# Reshaping a nanobody interface with a plant C2 domain

The target is a C2 domain-containing protein from Brassicales, possibly just one domain of it: MEDLVGLLRIRVKRGMNLVSRDSQSSDPFVVVTMGSQTLKTHRVENNCNPEWNDELTLAFNDHNQPVILEVYDKDTFTSHDKMGDAEIDIRPFLEIQAMGLQDLPDGTEVKRVKPSTDNCLAQESRIAFSNGKIVQDMVLKLRNVESGDVEIQIEWISVP

The starting binder is a nanobody (VHH): QVQLVESGGGSVQAGGSLRLSCAASGSTLSSYAVGWFRQAPGKEREGVAALLASFGITYYANSVKGRFTVSLDNAKNTVYLQMNSLKPEDTALYYCAATDILKGINLHPEHFDYWGQGTQVTVSA

Backbone model:
Amino acid sequence: MEDLVGLLRIRVKRGMNLVSRDSQSSDPFVVVTMGSQTLKTHRVENNCNPEWNDELTLAFNDHNQPVILEVYDKDTFTSHDKMGDAEIDIRPFLEIQAMGLQDLPDGTEVKRVKPSTDNCLAQESRIAFSNGKIVQDMVLKLRNVESGDVEIQIEWISVP
Amino acid sequence: QVQLVESGGGSVQAGGSLRLSCAASGSTLSSYAVGWFRQAPGKEREGVAALLASFGITYYANSVKGRFTVSLDNAKNTVYLQMNSLKPEDTALYYCAATDILKGINLHPEHFDYWGQGTQVTVSA
Repeated sequence: MEDLVGLLRIRVKRGMNLVSRDSQSSDPFVVVTMGSQTLKTHRVENNCNPEWNDELTLAFNDHNQPVILEVYDKDTFTSHDKMGDAEIDIRPFLEIQAMGLQDLPDGTEVKRVKPSTDNCLAQESRIAFSNGKIVQDMVLKLRNVESGDVEIQIEWISVP
Repeated sequence: QVQLVESGGGSVQAGGSLRLSCAASGSTLSSYAVGWFRQAPGKEREGVAALLASFGITYYANSVKGRFTVSLDNAKNTVYLQMNSLKPEDTALYYCAATDILKGINLHPEHFDYWGQGTQVTVSA
């Protein structure tokens, strides 16, 4: 088997103010890709503010490939079923994870990552200690669309 | 190449418990994500729980959190689903499924490559 470096768990919490496509209703779902890995949430019918609360877990095997989030409307037959996309910039998170922090109180903030031209953050993103590990909360501003944000949380799962 | 066989289904009164087994052959489960899925008549197959076999990492659908527990017995190459506090809405055909952990993990039936034949669970009021 390939050498597994670790796992990145992505909780895809919700979408906010997602666009509607041709039918005036959207049945949105999220697709996360990294290399050949493709993971998707369930769809939420007729809702532009869906609450998915799905956990998607990416397997890392020592390749630095971008993590891409895309939102689709299941209810269309057109080539324009996308409702936006974003790159999930995990570099600040992995840098903090590599520090090996332990035994901090729950809620201890380790870093804030500001929105920039180099990321898809809609607002400041907090990396914090929670239940023996670091997590990062992100609100992603979707690209290639007039509106929409997606809220996620990421965490690293170490493997032996 | 992995082959999966479920067992342990049956009938039980609401509030009761059952333990399902998923015995694997042909390969060890160490490199697999193993999932439990269920399908009630007239409904789509839905994810119930998953386990990354070598790591003890688990996932649960919201409808079963706190009631169901998935676990692994490495020596027997078998994954279990312990179902407690059963409700009539848990009545379904339960499937065990597996996929290579390097494909990533989610609770979506289309993500899993290998499937068992299913075991029936019936919960009466």

The site spans the target's β-strands and adjoining loops. From the binder's CDR2, Phe55 lies against target Leu4, Val159 and Pro160, Ile57 against target Ile157, and Tyr59 against target Arg9 and Thr57. CDR3 bonds backbone to backbone with target Thr57 and reaches across target Gln37, Leu39 and Lys40.

Numbering runs sequentially along each chain, not by an antibody scheme. All structures and binding outcomes here are computed, not measured. Each variant makes replacements in the baseline, the best binder so far.

## Variant 1

This variant has leucine in place of Ser31, isoleucine in place of Thr58 and leucine in place of Ile105. Ser31 has no lasting contact, Thr58 grazes target Arg9, and Ile105 meets target Thr57 through both backbone and side chain.

Applied to the baseline, the set is predicted to disfavor binding and is dropped. Leu105 keeps the backbone hydrogen bond but not the packing, Leu31 and Ile58 make no stable contact, and binder Phe55 gains target Leu7. No single replacement can be blamed.

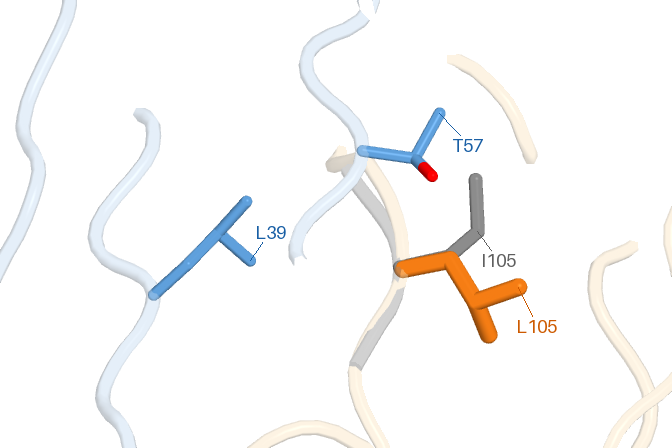
Leucine in place of Ile105, with the old side chain gray, the new one orange, and target Leu39 and Thr57 blue. Each close-up shows one of several predicted models, with close polar atoms joined by dashes; only those that persist from model to model count as bonds in the text.

## Variant 2

Methionine goes in place of Leu52, a CDR2 residue that only brushes target Leu7.

There is reason to expect weaker binding, so the baseline stands. Met52 does pack against target Leu7, which leaves the loss unexplained by contacts. Evidently an added hydrophobic contact need not be a net gain.

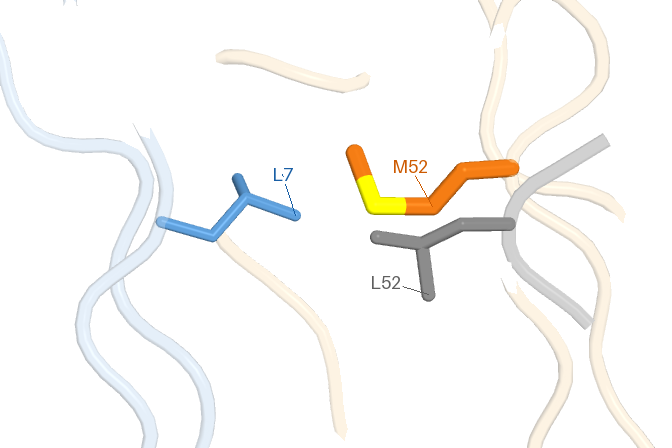
Methionine in place of Leu52, beside target Leu7.

## Variant 3

Isoleucine in place of Leu52 comes with proline in place of Leu102. Leu52 grazes target Leu7, while Leu102 skims target Glu2, Leu4, Gln37 and Ala59.

Predicted affinity falls sharply, and the pair is discarded. No reliable bound arrangement emerges. Proline removes a backbone NH and might distort CDR3, but its effect cannot be separated from the isoleucine's.

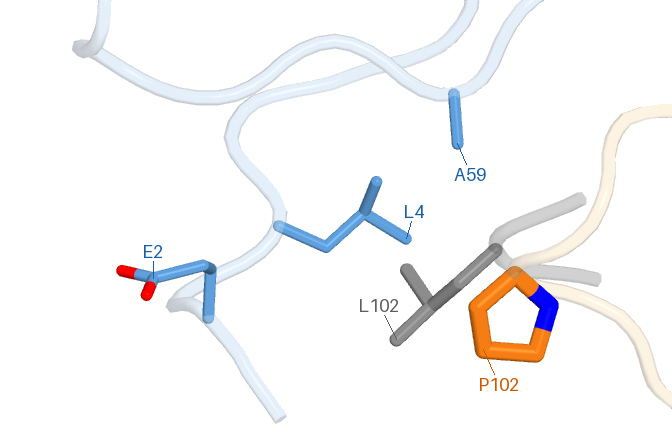
Proline in place of Leu102, with target Glu2, Leu4 and Ala59.

## Variant 4

Here phenylalanine stands in place of Leu52 and valine in place of Thr58. The original residues lightly touch target Leu7 and Arg9, respectively.

In the model these replacements disfavor binding, and neither is kept. Phe52 rests on target Leu7, Val58 has no lasting contact, and binder Tyr59 gains a hydrogen bond to target Arg9. These contacts offer no clear reason for the decline.

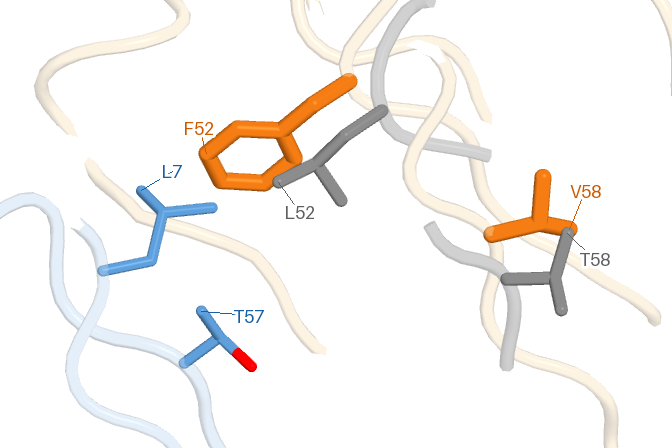
Phenylalanine in place of Leu52 and valine in place of Thr58, with target Leu7 and Thr57.

## Variant 5

The replacements are lysine in place of Leu52, tyrosine in place of Phe55 and isoleucine in place of Leu102. Both leucines make glancing contacts, whereas Phe55 sits on target Leu4, Val159 and Pro160.

Binding is expected to be much weaker, so the baseline stays. The binder cannot be placed with confidence. Bringing a charge and a hydroxyl toward a nonpolar patch may carry a desolvation cost.

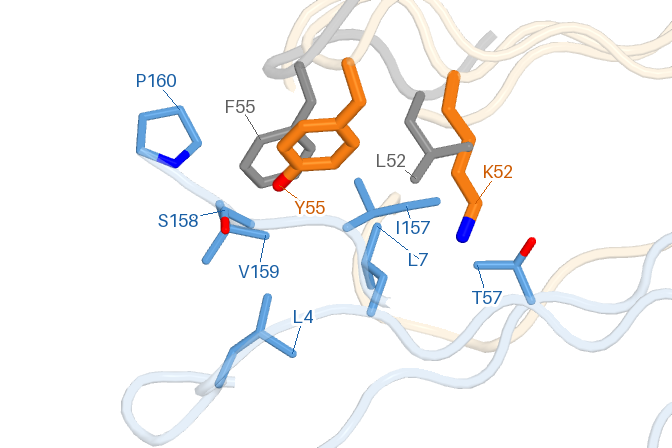
Tyrosine in place of Phe55 and lysine in place of Leu52, with target residues including Leu4, Leu7, Val159 and Pro160.

## Variant 6

In CDR3, serine goes in place of Ile101 and isoleucine in place of Leu102. Both original residues brush target Ala59, and Leu102 also skims target Glu2, Leu4 and Gln37.

Computed affinity drops steeply, and the variant is set aside. There is no trustworthy complex to inspect. These hydrophobic residues may support the loop's shape more than their light contacts suggest.

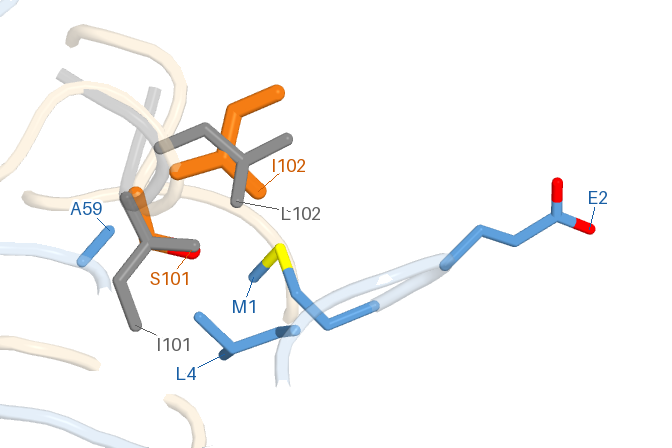
Serine in place of Ile101 and isoleucine in place of Leu102, with target Met1, Glu2, Leu4 and Ala59.

## Variant 7

This variant carries aspartate in place of Leu52, phenylalanine in place of Tyr59 and valine in place of Ile105. Leu52 grazes target Leu7. Tyr59 and Ile105 both pack against and hydrogen-bond to target Thr57, and Tyr59 also leans on target Arg9.

The combination is predicted to disfavor binding strongly and is not kept. The complex is left uncertain. Plausible costs include a carboxylate beside target Leu7 and the missing tyrosine hydroxyl.

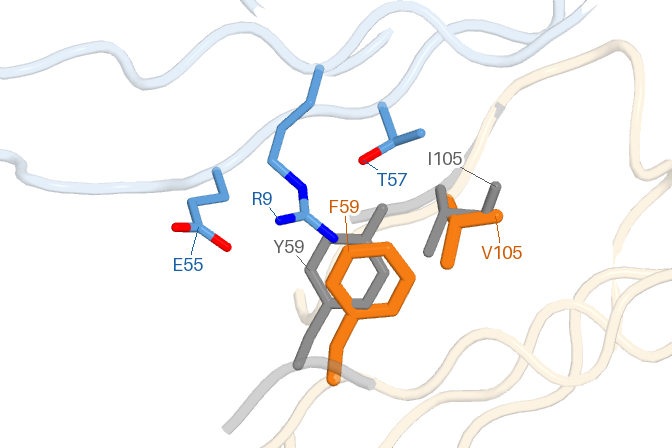
Phenylalanine in place of Tyr59 and valine in place of Ile105, with target Arg9, Glu55 and Thr57.

## Variant 8

Arginine goes in place of Tyr59, which lies against target Arg9 and Thr57 and hydrogen-bonds to the latter.

There is reason to expect far weaker binding, so tyrosine stays. No dependable pose results, but here the loss traces to a single position. Arginine probably suffers both from lacking the ring and from bringing positive charge near target Arg9.

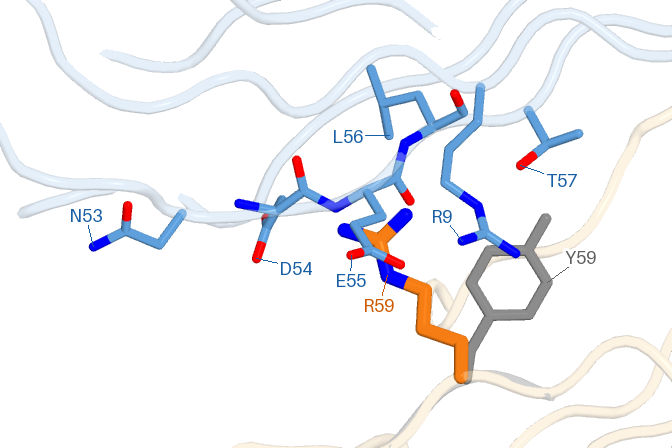
Arginine in place of Tyr59, laid onto the baseline's pose, with target residues including Arg9, Glu55 and Thr57.

## Variant 9

Threonine stands in place of Phe55, whose ring covers target Leu4, Val159 and Pro160.

Predicted affinity stays about level, and the baseline retains phenylalanine. Thr55 packs against target Val159 alone. The ring appears dispensable here, perhaps because threonine's methyl group preserves enough nonpolar contact.

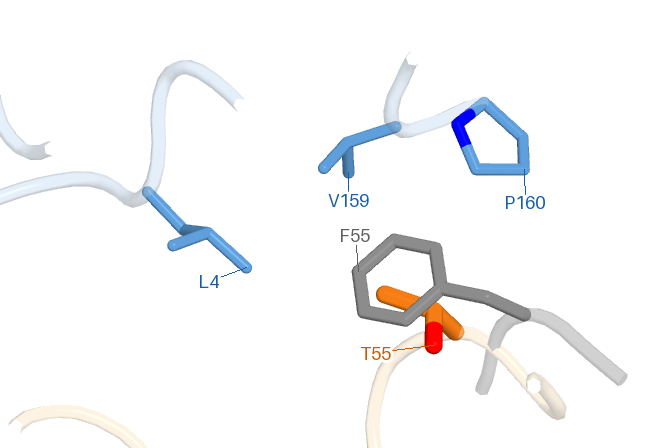
Threonine in place of Phe55, with target Leu4, Val159 and Pro160.

## Variant 10

Aspartate in place of Ser54 accompanies alanine in place of Asn106. Ser54 has no stable contact, while Asn106 sits against target Leu39 and Leu56 and hydrogen-bonds to the backbone of target Lys40.

The pair is predicted to favor binding and becomes the baseline. Binder Asp54 grazes target Pro160, and Ala106 keeps only target Leu39. Binder Phe55 and Glu110 add packing against target Leu7 and Lys40, respectively. A small nonpolar side chain may suit target Leu39 and let the loop settle, though the aspartate could also contribute.

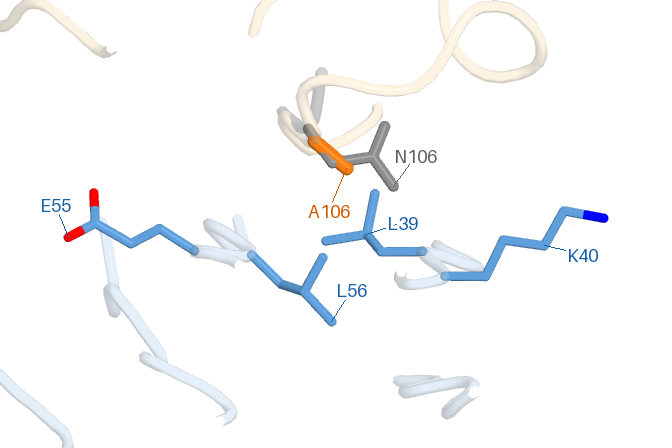
Alanine in place of Asn106, with target Leu39, Lys40, Glu55 and Leu56.

## Variant 11

Tryptophan goes in place of Leu52, leucine in place of Tyr59 and serine in place of Lys103. Leu52 brushes target Leu7, and Lys103 target Gln37 and Leu39. Tyr59 now lies against target Arg9 and Glu55, still bonded to target Thr57.

Much weaker binding is expected, and the baseline holds. The model finds no convincing placement. Crowding by tryptophan or loss of the tyrosine's ring and hydroxyl could be responsible.

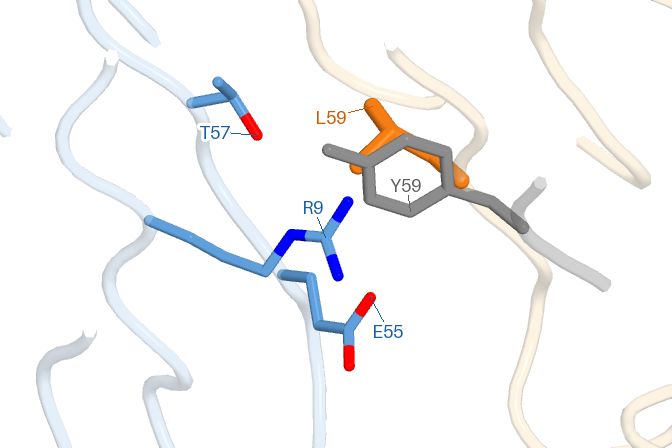
Leucine in place of Tyr59, with target Arg9, Glu55 and Thr57.

## Variant 12

Methionine stands in place of Ile105, which packs against target Thr57 and bonds to its backbone.

Predicted affinity rises, and methionine is carried forward. The backbone bond survives although the packing against Thr57 goes. Binder Phe55 gains target Ser158, while binder His108 reaches target Thr41 and hydrogen-bonds to the backbone of target Lys40. The benefit seems indirect: a flexible, unbranched side chain may let other residues seat better.

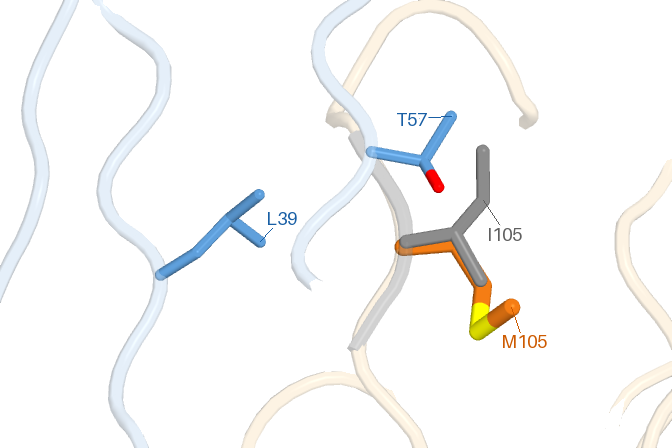
Methionine in place of Ile105, with target Leu39 and Thr57.

## Variant 13

This variant has asparagine in place of Ser31 and glycine in place of Phe55. Ser31 has no lasting contact, while Phe55 now spans target Leu4, Leu7 and Ile157 through Pro160.

In the model the pair heavily disfavors binding, and it is dropped. Neither new residue holds a contact, and the binder shifts. Its Tyr59 loses target Glu55, and its His108 loses target Thr41 and the bond to target Lys40. Glycine is the likelier cause since, unlike threonine, it offers the hydrophobic patch no side chain.

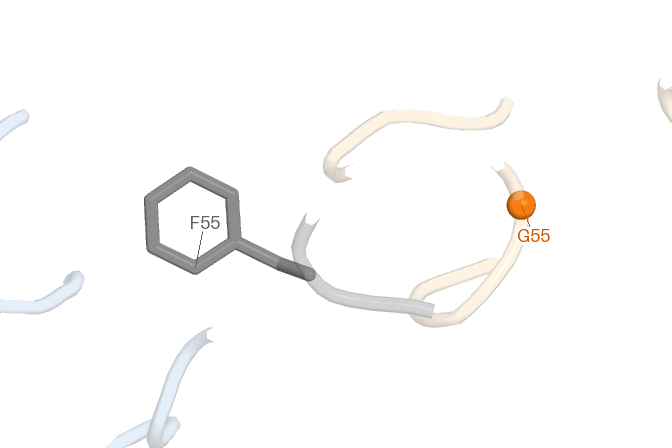
Glycine in place of Phe55, with the old binder laid onto the new pose and no target residue near enough to draw.

## Variant 14

The replacements are alanine in place of Tyr59, threonine in place of Gly104 and leucine in place of Met105. Tyr59 engages target Arg9, Glu55 and Thr57, and the backbones of Gly104 and Met105 bond to target Gln37 and Thr57, respectively.

Binding is expected to be far weaker, so none is retained. The binder's position is unresolved. Alanine strips away the tyrosine ring, and threonine may not tolerate a backbone conformation open to glycine.

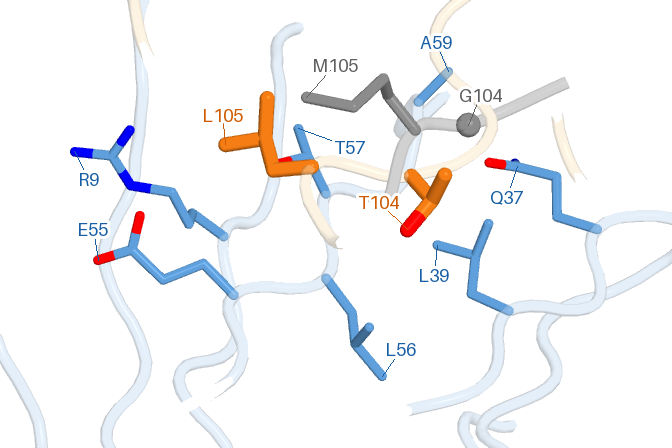
Leucine in place of Met105 and threonine in place of Gly104, laid onto the baseline's pose, with target residues including Gln37, Leu39 and Thr57.

## Variant 15

Threonine in place of Ile101 comes with arginine in place of Lys103. Ile101 lightly touches target Leu7 and Ala59, and Lys103 target Gln37 and Leu39.

Computed affinity falls a long way, leaving the baseline unchanged. No credible complex is available to explain it. Both variants with a polar residue at binder position 101 fare badly, hinting at a need for hydrophobic bulk, but neither isolates that replacement.

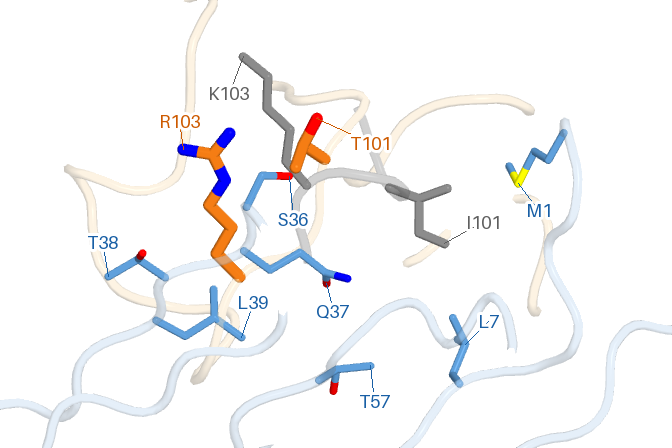
Threonine in place of Ile101 and arginine in place of Lys103, laid onto the baseline's pose, with target residues including Leu7, Gln37 and Leu39.

## Variant 16

Methionine goes in place of Leu52, aspartate in place of Glu110 and asparagine in place of His111. Leu52 grazes target Leu7, and Glu110 by now only brushes target Lys40. His111 rests on target Leu39 and bonds to the backbone of target Lys40.

Applied to the baseline, the set is predicted to favor binding and is kept. Met52 packs against target Leu7, Asp110 forms a salt bridge with target Lys40, and Asn111 retains only target Leu39. Binder Tyr59 trades its Arg9 packing and Thr57 bond for packing and hydrogen bonding with target Asp54, plus a bond to the backbone of target Glu55. Binder Gly104 loses its bond to target Gln37.

Since Met52 alone is unfavorable in the starting design, the gain may come from CDR3, where the shorter acid perhaps meets the lysine better. The changed background leaves that uncertain.

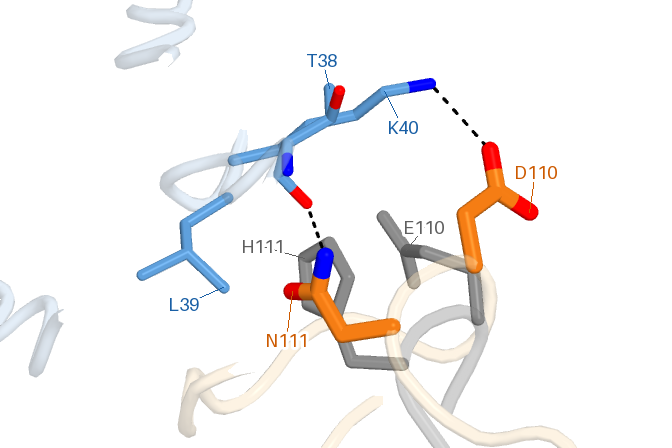
Asparagine in place of His111 and aspartate in place of Glu110, with target Thr38, Leu39 and Lys40.

## The resulting design and the target's preferences

The best design is variant 16, predicted to bind far better than the start: QVQLVESGGGSVQAGGSLRLSCAASGSTLSSYAVGWFRQAPGKEREGVAALMADFGITYYANSVKGRFTVSLDNAKNTVYLQMNSLKPEDTALYYCAATDILKGMALHPDNFDYWGQGTQVTVSA

It carries forward Met52, Asp54, Met105, Ala106, Asp110 and Asn111, and its interface is modelled with confidence. In the framework, binder Glu44 forms a salt bridge with target Arg43, while binder Lys65 sits near the like-charged target Arg11.

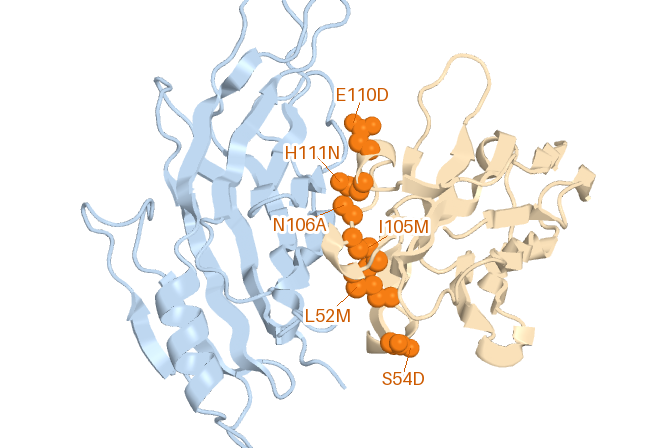
The whole final complex, with the target pale blue, the binder pale orange and side chains that differ from the start as orange spheres.

In the binder's CDR2, the predictions favor tyrosine at 59, offering both a ring and a hydroxyl to the target's strands. They also favor nonpolar cover from positions 55 and 57 over the patch around target Leu4, Leu7, Ile157 and Val159. Phenylalanine at 55 covers it broadly, though threonine does about as well in the starting design.

In CDR3, they favor methionine at 105 with its backbone bonded to target Thr57. With less certainty, because these replacements arrive with others, they favor a small residue at 106 against target Leu39 and a short acid at 110 facing target Lys40.

The predictions argue against replacing binder Tyr59, especially with arginine. On the evidence of combined replacements, they also discourage glycine at 55, charged or aromatic residues at 52, and changes from Ile101 through Gly104, however light some of those contacts look.